Notes on a nanobody against a helix-turn-helix protein

The target is a helix-turn-helix protein from Paraburkholderia megapolitana; proteins with this fold commonly bind DNA. The binder is a nanobody, numbered sequentially along the chain shown. Everything said here about structure or binding comes from computed models and scores, not from experiments.

Target sequence: MSYQELISKALKGRSVNSVAKILGIPQPSLDRYVKGTQIPNYDVAFRMAEEAGVPPGEAFKMLADEAKRRKEEGQKPSFSRCSK
Starting binder sequence: QVQLVESGGGLVQAGGSLRLSCAVSGRTFSINAVGWFRQAPGKEREFVAGIRWGRGTTYVADSAKGRFTISRDNAKNSVYLQMDSLKPEDTALYYCAALTLVLRPRTGEYDIDAYWGQGTQVTVSS

Computed backbone of the complex, before any changes:
């Protein structure tokens, strides 16, 4: 399961405002999670997983994989950005 | 930065018990959760058990329910996996992993990171 799939399942087509209240987090925080500009911490991710009906172990693995992916993205060779 | 060191693996007969330890050091105040994973040859790494650092809530995979117990000792910054009623199919390399919140100094935002131990081998003979 991907990070985006977890987010979609947790939202269930509802507004970010309403889901943020259910999760007990600020709406701006959930906006960032939906946009993917920030990964939620483990407590929030587990509450998202519960809302999505996703097993907690899958959420742990998804967060670990996503965190690793973002580190690798930030460490890509400098050639891709070019010294322009 | 968080370092994880597993210990307590070994060879045990089916039906036996082992207790794995995960010693966590470094920026331990940032830990949100610790989990145990395992990987057998030719198989994907699978979740075994996890514990939320703050609240202490535990989760155990269906394959280990009733047999494995995860716990922690905050004073020692350690997490334990008690494995009872071991079966040959429990044979694997067992890893602990930590999920942390990391403050990004340049932006002031928190991001989550994962740290992995090197693993400890558990072998269950029939």

The site combines a loop, Thr37 to Asn41, with the helices around it. Tyr33, Tyr42, Phe46 and Phe60 give it an aromatic character, and Leu63 and Ala64 add a greasy patch. Charge surrounds these: Arg32, Lys61, Lys68 and Lys71 are basic, Asp43 and Asp65 acidic. The loop also exposes backbone that a binder can hydrogen-bond. The starting nanobody has no reliably modelled placement on this surface, so its contacts cannot be read at the outset. Each mutant below is compared with the parent, meaning the best design so far.

Trial 1. The edit is R52Y, in CDR2. It replaces a long, positively charged side chain with an aromatic one. No dependable contact can be assigned to Arg52 in the parent. R52Y vs. the parent: predicted equivalent, so the parent stays as it was. Tyr52 has no dependable contact either, and the models offer no structural reason for the result.

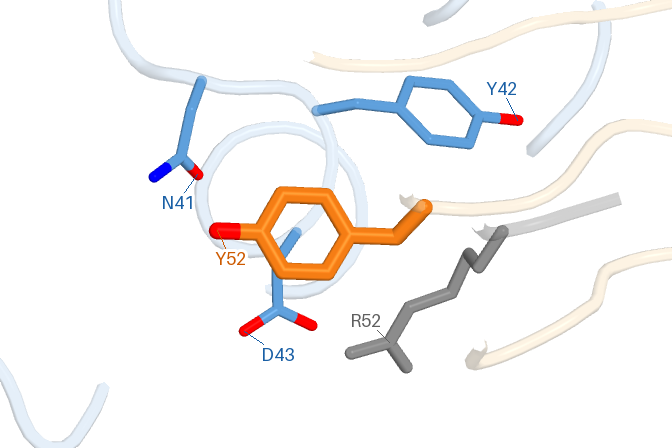
Close-up of R52Y near target residues Asn41, Tyr42 and Asp43, with the old side chain in gray, the new one in orange and the target in blue. The close-ups each come from a single predicted structure, whose polar contacts are dashed; the text follows the consensus of the predictions, so the two can differ.

Trial 2. The edit is A33P, in CDR1. Ala33 is small, and its contacts in the parent are as unreadable as those of Arg52. For the A33P mutant, binding to the target probably improves, and the edit is carried forward. Pro33 now sits against Tyr42 and Phe60 of the target. A likely reason is that proline offers more nonpolar surface to these aromatic rings than alanine does.

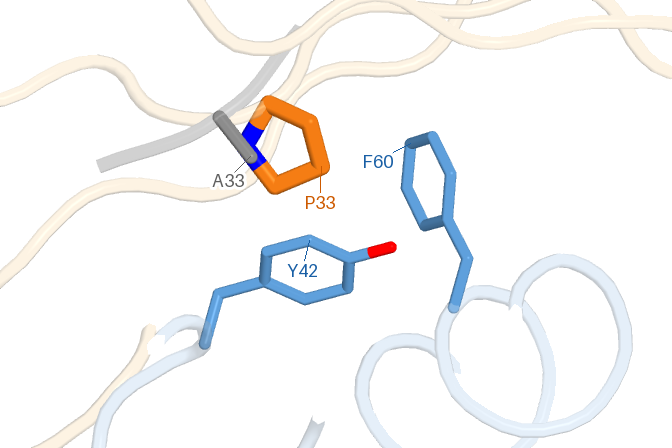
Close-up of A33P with target residues Tyr42 and Phe60.

Trial 3. The edit is L99I, in CDR3. In the parent, Leu99 lies against the target's Phe60, Leu63 and Ala64. In the model, L99I renders the binder less sticky toward the target, and Leu99 is kept. Ile99 still meets Phe60 and Ala64 but loses Leu63, and the binder's Arg52 also comes away from Tyr42. Leucine and isoleucine are equally greasy and equal in size, so the difference probably lies in side-chain shape.

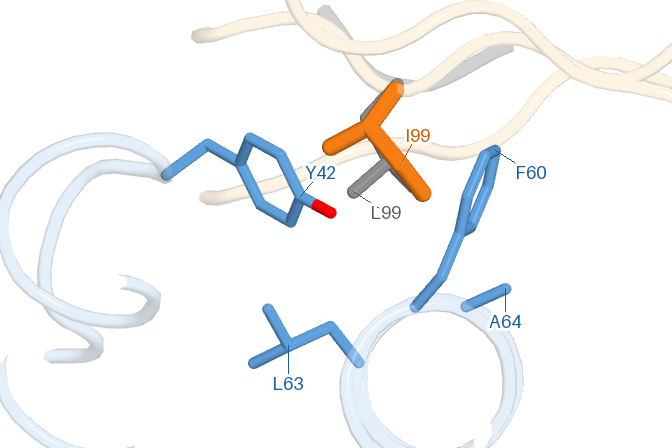
Close-up of L99I with target residues Tyr42, Phe60, Leu63 and Ala64.

Trial 4. The edit is D113N, near the end of CDR3. Asp113 forms a salt bridge with the target's Lys71. The consequence of D113N for complex formation is a predicted loss, and the parent is unchanged. No reliable contact can be assigned to Asn113. Asparagine is close to aspartate in size but carries no charge, so the missing attraction to Lys71 is the probable cause.

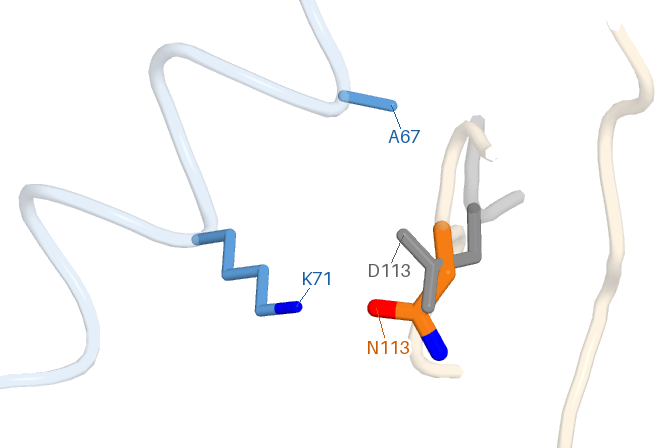
Close-up of D113N with target residues Ala67 and Lys71.

Trial 5. The edit is R52S, which returns to the CDR2 position of the first trial. In the current parent, Arg52 lies against Tyr42 and makes a salt bridge with Asp43. Relative to the parent, R52S is predicted to weaken the association with the target, so Arg52 stays. Ser52 has no reliable contact. Serine is short and uncharged, and probably cannot replace either interaction. R52Y also removed the charge without a predicted cost, but in a parent whose placement was unsettled, so the two results are not directly comparable.

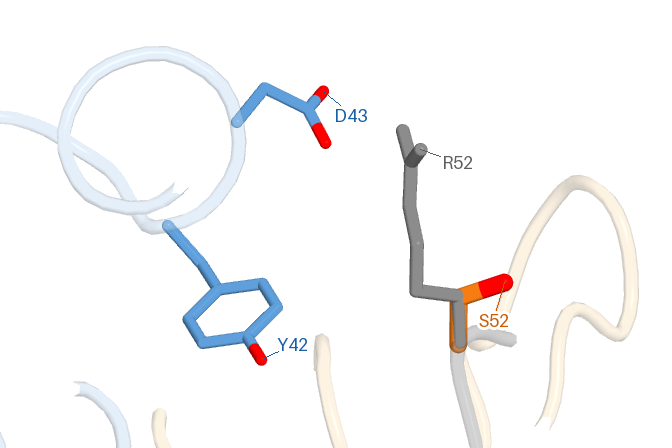
Close-up of R52S, the mutant laid onto the earlier design's pose, with target residues Tyr42 and Asp43.

Trial 6. The edit is A97V, at the start of CDR3. Ala97 makes only marginal contact with the target's Phe60. A97V is expected to weaken binding, and the parent remains. Val97 makes marginal contact with both Phe60 and Ala64, slightly more than before, so the contacts do not explain the result.

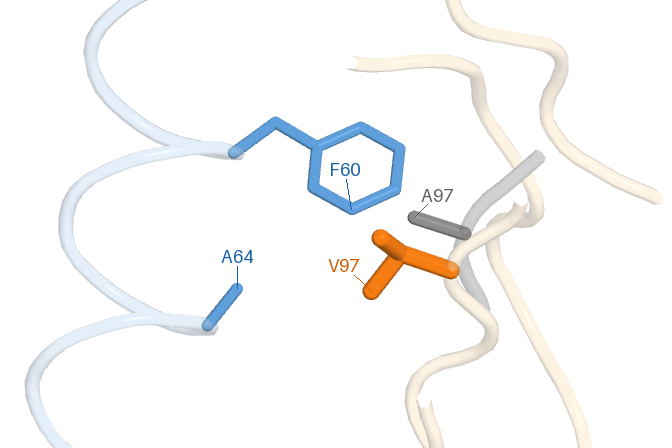
Close-up of A97V with target residues Phe60 and Ala64.

Trial 7. Three edits come together: G35P in CDR1, with R104Q and D113E in CDR3. Gly35 grazes Phe60. The side chain of Arg104 hydrogen-bonds to the backbone of Thr37, though it also lies near the like-charged Arg70 of the target. Asp113 holds its salt bridge with Lys71. G35P/R104Q/D113E vs. the parent: predicted weaker, and none of the edits is kept. The whole binder shifts. Pro35 now meets Tyr42 and Phe60, while Pro33 leaves Phe60, and neither Gln104 nor Glu113 keeps a steady contact. Two polar anchors are gone, but the trial cannot say which edit is responsible.

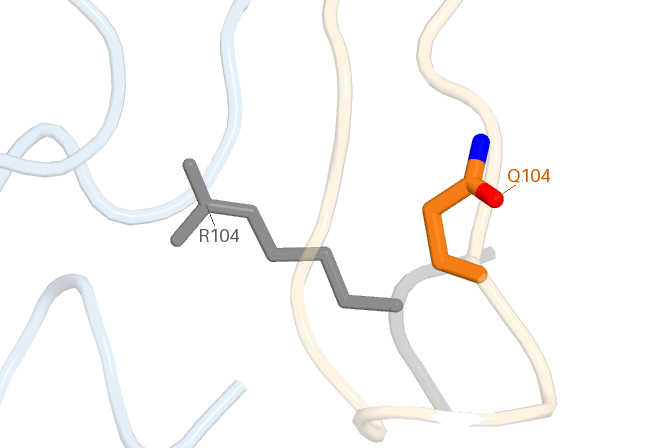
Close-up of R104Q, the old binder laid onto the new pose, with no target residue close enough to be drawn.

Trial 8. The edits are L101N/I112T, both in CDR3. Leu101 lies against Asn41, and Ile112 touches Ile39, Asn41 and Leu63. For the L101N/I112T mutant, binding to the target probably improves, and both edits join the parent. Asn101 touches Asn41 and Tyr42, and its side chain hydrogen-bonds to Tyr42's backbone. Thr112 pairs backbone to backbone with Pro40, while its side chain hydrogen-bonds to the backbone of Pro40 and Tyr42. The backbone of Ser30 also bonds to Tyr42, Asn32 now touches Tyr42, and Pro33 trades Tyr42 for Phe46. Arg52 loses Tyr42, and Tyr59 loses Phe46. Polar side chains probably suit this stretch because they can bond to exposed backbone, though the two edits are not separated.

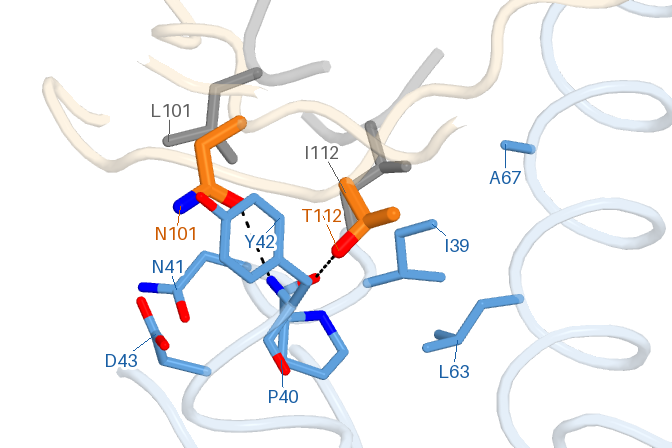
Close-up of I112T and L101N with target residues Ile39, Pro40, Asn41, Tyr42, Asp43, Leu63 and Ala67.

Trial 9. The edits are G50W in CDR2 and N101E in CDR3. Gly50 only grazes Phe60, while Asn101 has the Asn41 and Tyr42 contacts just described. In the model, G50W/N101E renders the binder less sticky toward the target, and the parent stands. Trp50 lies broadly against Phe46 and Phe60, and Glu101 reproduces the contacts of Asn101. Elsewhere, Ser30 loses its backbone bond to Tyr42 and Phe47 loses Phe60. The added tryptophan bulk may disturb its neighbors, but the pair is not separated.

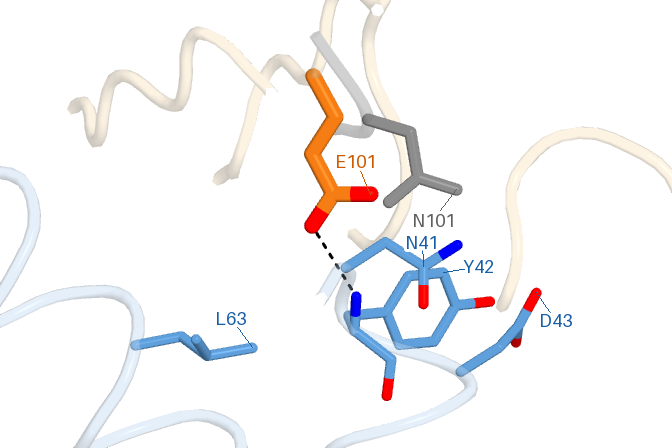
Close-up of N101E with target residues Asn41, Tyr42, Asp43 and Leu63.

Trial 10. The edits are N32D in CDR1, G50A in CDR2 and D111N in CDR3. Asn32 touches Tyr42, Gly50 grazes Phe60, and Asp111 lies against Gln38 and Ile39. The consequence of N32D/G50A/D111N for complex formation is predicted to be no real difference, so the parent is retained. Asp32 keeps Tyr42, and Ala50 makes fuller contact with Phe60. The side chain of Asn111 adds hydrogen bonds to Gln38 and to the backbone of Ile39, and Tyr110 pairs backbone to backbone with Asn41. The contacts do not explain why these additions bring no predicted gain.

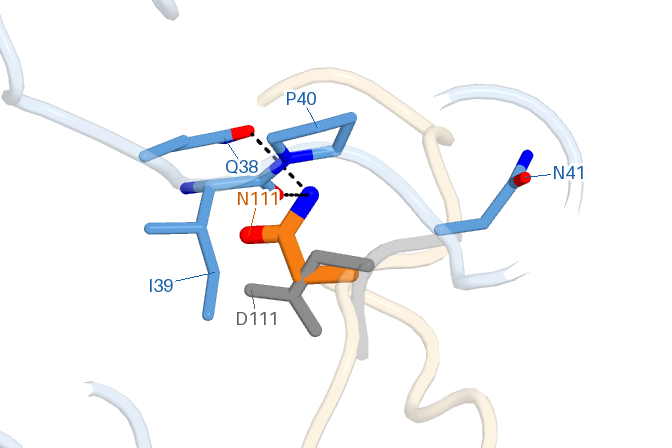
Close-up of D111N with target residues Gln38, Ile39, Pro40 and Asn41.

Trial 11. The edits are G50V in CDR2, with T100F and N101R in CDR3. Gly50 grazes Phe60, Thr100 grazes Tyr42, and Asn101 touches Asn41 and Tyr42 while bonding to Tyr42's backbone. Relative to the parent, G50V/T100F/N101R is predicted to weaken the association with the target severely, and the parent is unchanged. Phe100 and Arg101 have no steady contact, and Val50 only grazes Tyr42. Ser30's bond to Tyr42 and Phe47's contact with Phe60 also disappear, although Pro33 gains Tyr42. The loss of Asn101's anchor probably contributes, but three edits changed at once.

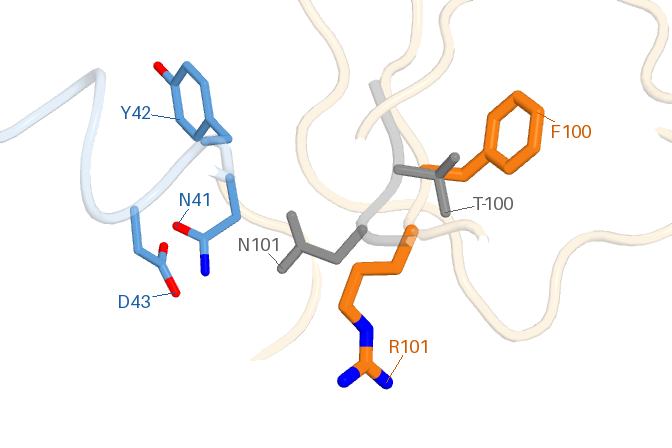
Close-up of N101R and T100F with target residues Asn41, Tyr42 and Asp43.

Trial 12. The edit is D111E, in CDR3. Asp111 lies against the target's Gln38 and Ile39. D111E is expected to improve binding by a large margin, and Glu111 enters the parent. It keeps both neighbors, and its side chain adds a hydrogen bond to the backbone of Ile39. Nearby, Glu109 gains a hydrogen bond to Tyr33. Glutamate has the same charge as aspartate but is longer, so extra reach is the likely benefit.

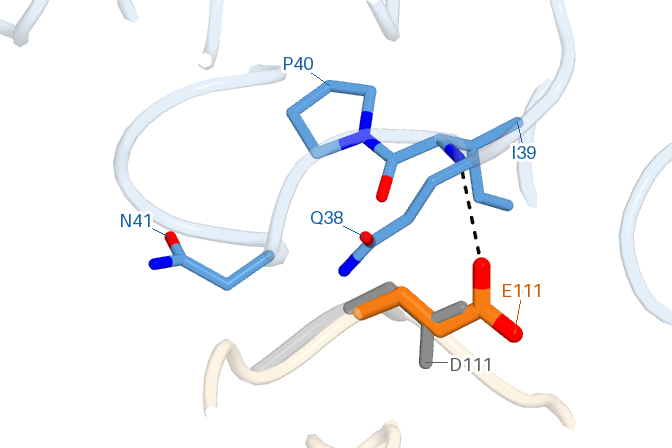
Close-up of D111E with target residues Gln38, Ile39, Pro40 and Asn41.

Trial 13. The edit is A114P, at the end of CDR3. Ala114 rests on the target's Ala64, and its backbone hydrogen-bonds to Lys71. A114P vs. the parent: predicted far weaker, so Ala114 stays. Pro114 touches both Ala64 and Ala67, but the backbone bond to Lys71 is gone. Proline restricts the backbone, which probably costs more here than the added nonpolar contact returns.

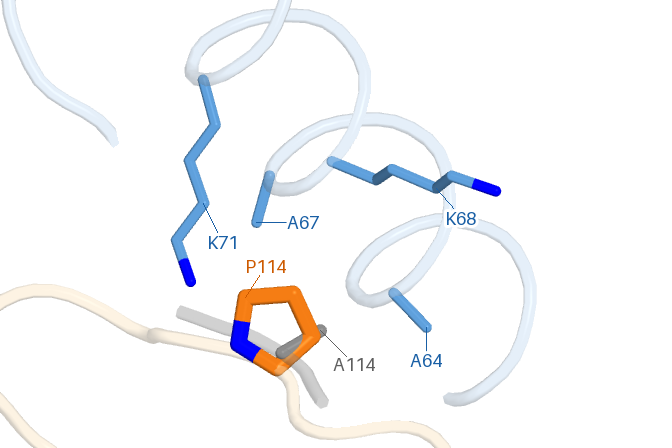
Close-up of A114P with target residues Ala64, Ala67, Lys68 and Lys71.

Trial 14. The edit is G35L, in CDR1. Gly35 has no side chain beyond hydrogen and only grazes Phe60. For the G35L mutant, binding to the target probably deteriorates sharply, and glycine is retained. Leu35 does settle against Phe60, but Phe47 loses that same residue, Ser30 loses its backbone bond to Tyr42, and Glu109 loses Tyr33. The larger side chain probably crowds a place where the parent has little room.

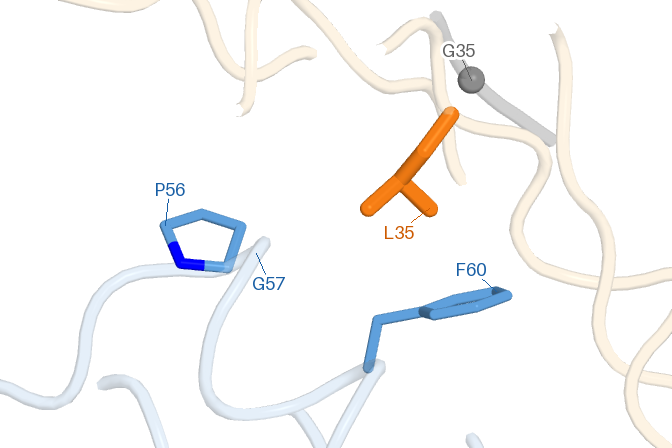
Close-up of G35L, the old binder laid onto the new pose, with target residues Pro56, Gly57 and Phe60.

Trial 15. The edits are S30I and P33V in CDR1, with E109L in CDR3. Ser30 bonds to Tyr42 through its backbone, and Pro33 lies against Phe46 and Phe60. Glu109 hydrogen-bonds to Ser29 and Tyr33 and forms a salt bridge with Arg32. In the model, S30I/P33V/E109L renders the binder much less sticky toward the target, and all three original residues remain. Ile30 has no steady contact, Val33 trades Phe46 for Tyr42, and Leu109 merely lies against Arg32 and Gln38. Leucine cannot replace glutamate's charge beside Arg32, which is a plausible part of the loss, but the edits are not separated.

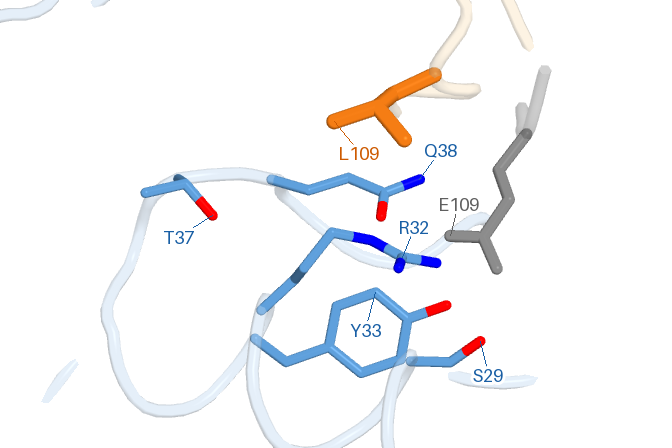
Close-up of E109L with target residues Ser29, Arg32, Tyr33, Thr37 and Gln38.

Trial 16. The edit is G35N, at the CDR1 glycine that still only grazes Phe60. The consequence of G35N for complex formation is a large predicted loss, and Gly35 stays. Asn35 rests on Phe60, and Pro33 gains Tyr42. In exchange, Ser30 loses its backbone bond to Tyr42, Leu99 leaves Phe46, and Arg104 leaves Gln38. Asparagine is polar where leucine was greasy, so added size is the more likely common problem.

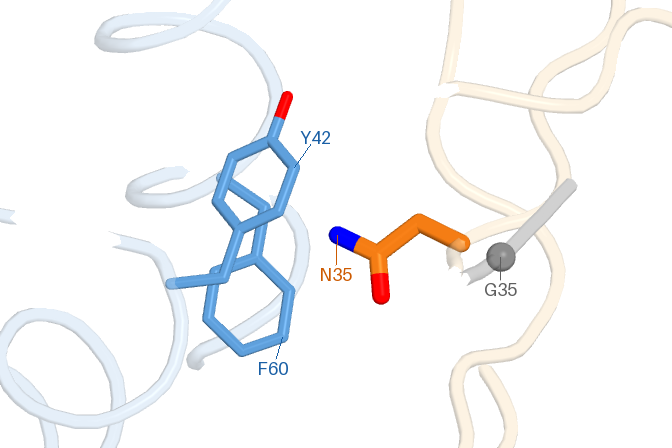
Close-up of G35N, the old binder laid onto the new pose, with target residues Tyr42 and Phe60.

Trial 17. The edits are Y59M in CDR2, with R104N and A114S in CDR3. Tyr59 lies against Pro56. Arg104 touches Gln38 and hydrogen-bonds through its side chain to Thr37's backbone. Ala114 rests on Ala64 and bonds to Lys71 through its backbone. Relative to the parent, Y59M/R104N/A114S is predicted to strengthen the association with the target, and all three edits are carried forward. Met59 keeps Pro56, and Asn104 keeps Gln38 but not the Thr37 bond. Ser114 keeps both earlier contacts and adds a side-chain hydrogen bond to Ala64's backbone. Arg52's salt bridge with Asp43 and Glu111's bond to Ile39 are lost. The serine's new bond is the clearest local gain, though credit cannot be assigned to it alone.

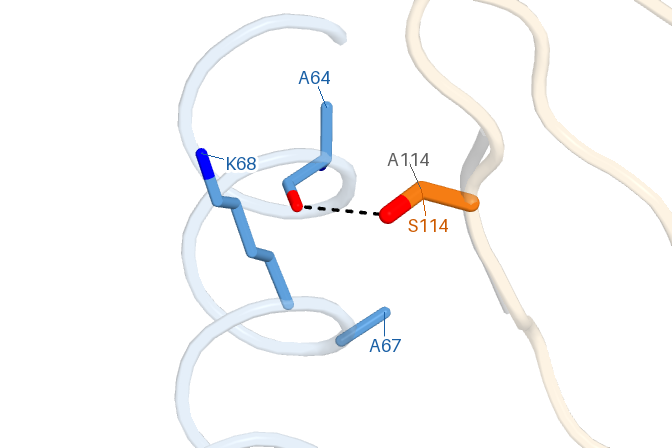
Close-up of A114S with target residues Ala64, Ala67 and Lys68.

Trial 18. The edit is E111V, in CDR3. In the current parent, Glu111 lies against Gln38 and Ile39 without its earlier hydrogen bond. E111V is expected to leave binding about as it is, so the parent keeps glutamate. Val111 touches Gln38 but not Ile39. Asn104 and Glu109 gain hydrogen bonds to Gln38, and Tyr110 pairs backbone to backbone with Asn41. These gains may offset the lost contact.

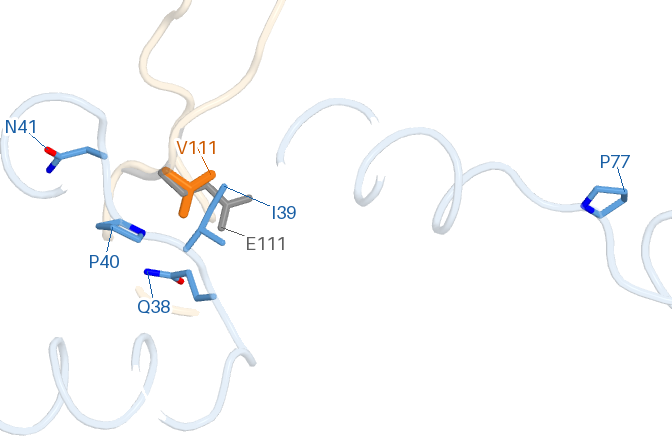
Close-up of E111V with target residues Gln38, Ile39, Pro40, Asn41 and Pro77.

Trial 19. The edit is L99E, in CDR3. Leu99 now touches Tyr42, Phe46, Phe60, Leu63 and Ala64, the broadest greasy contact in the binder. L99E vs. the parent: predicted far weaker, and the leucine remains. Glu99 has no dependable contact. A charged side chain is probably a poor match for this largely nonpolar pocket.

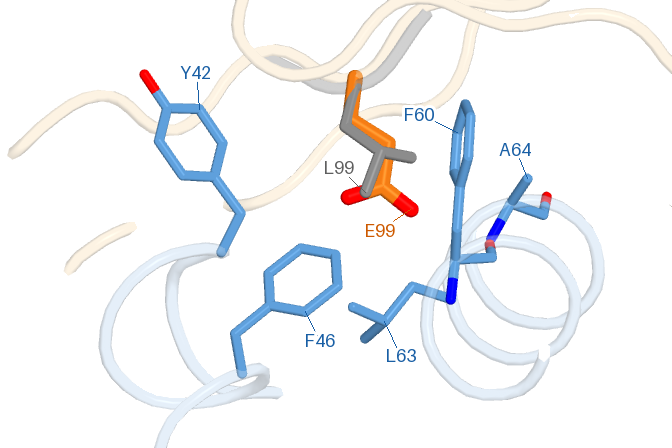
Close-up of L99E, the mutant laid onto the earlier design's pose, with target residues Tyr42, Phe46, Phe60, Leu63 and Ala64.

The best design overall is the parent that emerged from trial 17. It carries A33P, Y59M, L101N, R104N, D111E, I112T and A114S, and its predicted binding is far stronger than that of the starting nanobody.

Final binder sequence: QVQLVESGGGLVQAGGSLRLSCAVSGRTFSINPVGWFRQAPGKEREFVAGIRWGRGTTMVADSAKGRFTISRDNAKNSVYLQMDSLKPEDTALYYCAALTNVLNPRTGEYETDSYWGQGTQVTVSS

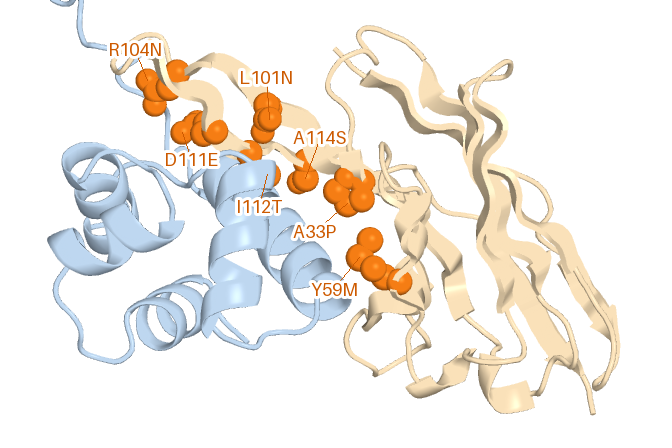
The whole final complex, with the target in pale blue, the binder in pale orange and the side chains that differ from the start as orange spheres.

What this target wants from a binder, as far as the predictions go, is a greasy center held in place by polar and charged contacts. At the center, position 99 favors leucine: isoleucine is predicted worse and glutamate far worse. Proline at 33 is favored over alanine, and Phe37 and Phe47 of the framework add contacts around Phe60. Position 35 favors glycine, since leucine and asparagine each bring a large predicted loss, and proline also appears in a losing combination.

Along the target's loop, the predictions favor side chains that can bond to backbone. Asparagine at 101 and threonine at 112 arrive together in a winning pair, so their shares are unknown. At 111, glutamate is predicted far better than aspartate in one parent, yet valine matches it in a later one, so its value depends on the surroundings. Serine at 114 is promising but was tested only alongside other edits; proline there is clearly disfavored.

At the charged edges, acids suit the target's basic residues. Asp113 faces Lys71, and losing its charge is predicted to hurt. Glu109 faces Arg32, although its replacement was tried only in a group. Arg52 helped in one parent, but its salt bridge with Asp43 is absent from the final model, so its role is less certain. The predictions advise against putting charge into the greasy center, bulk at position 35, or proline where the backbone itself makes the contact. They also show that an added contact does not guarantee a better design: several losing mutants gained one locally while contacts elsewhere fell away.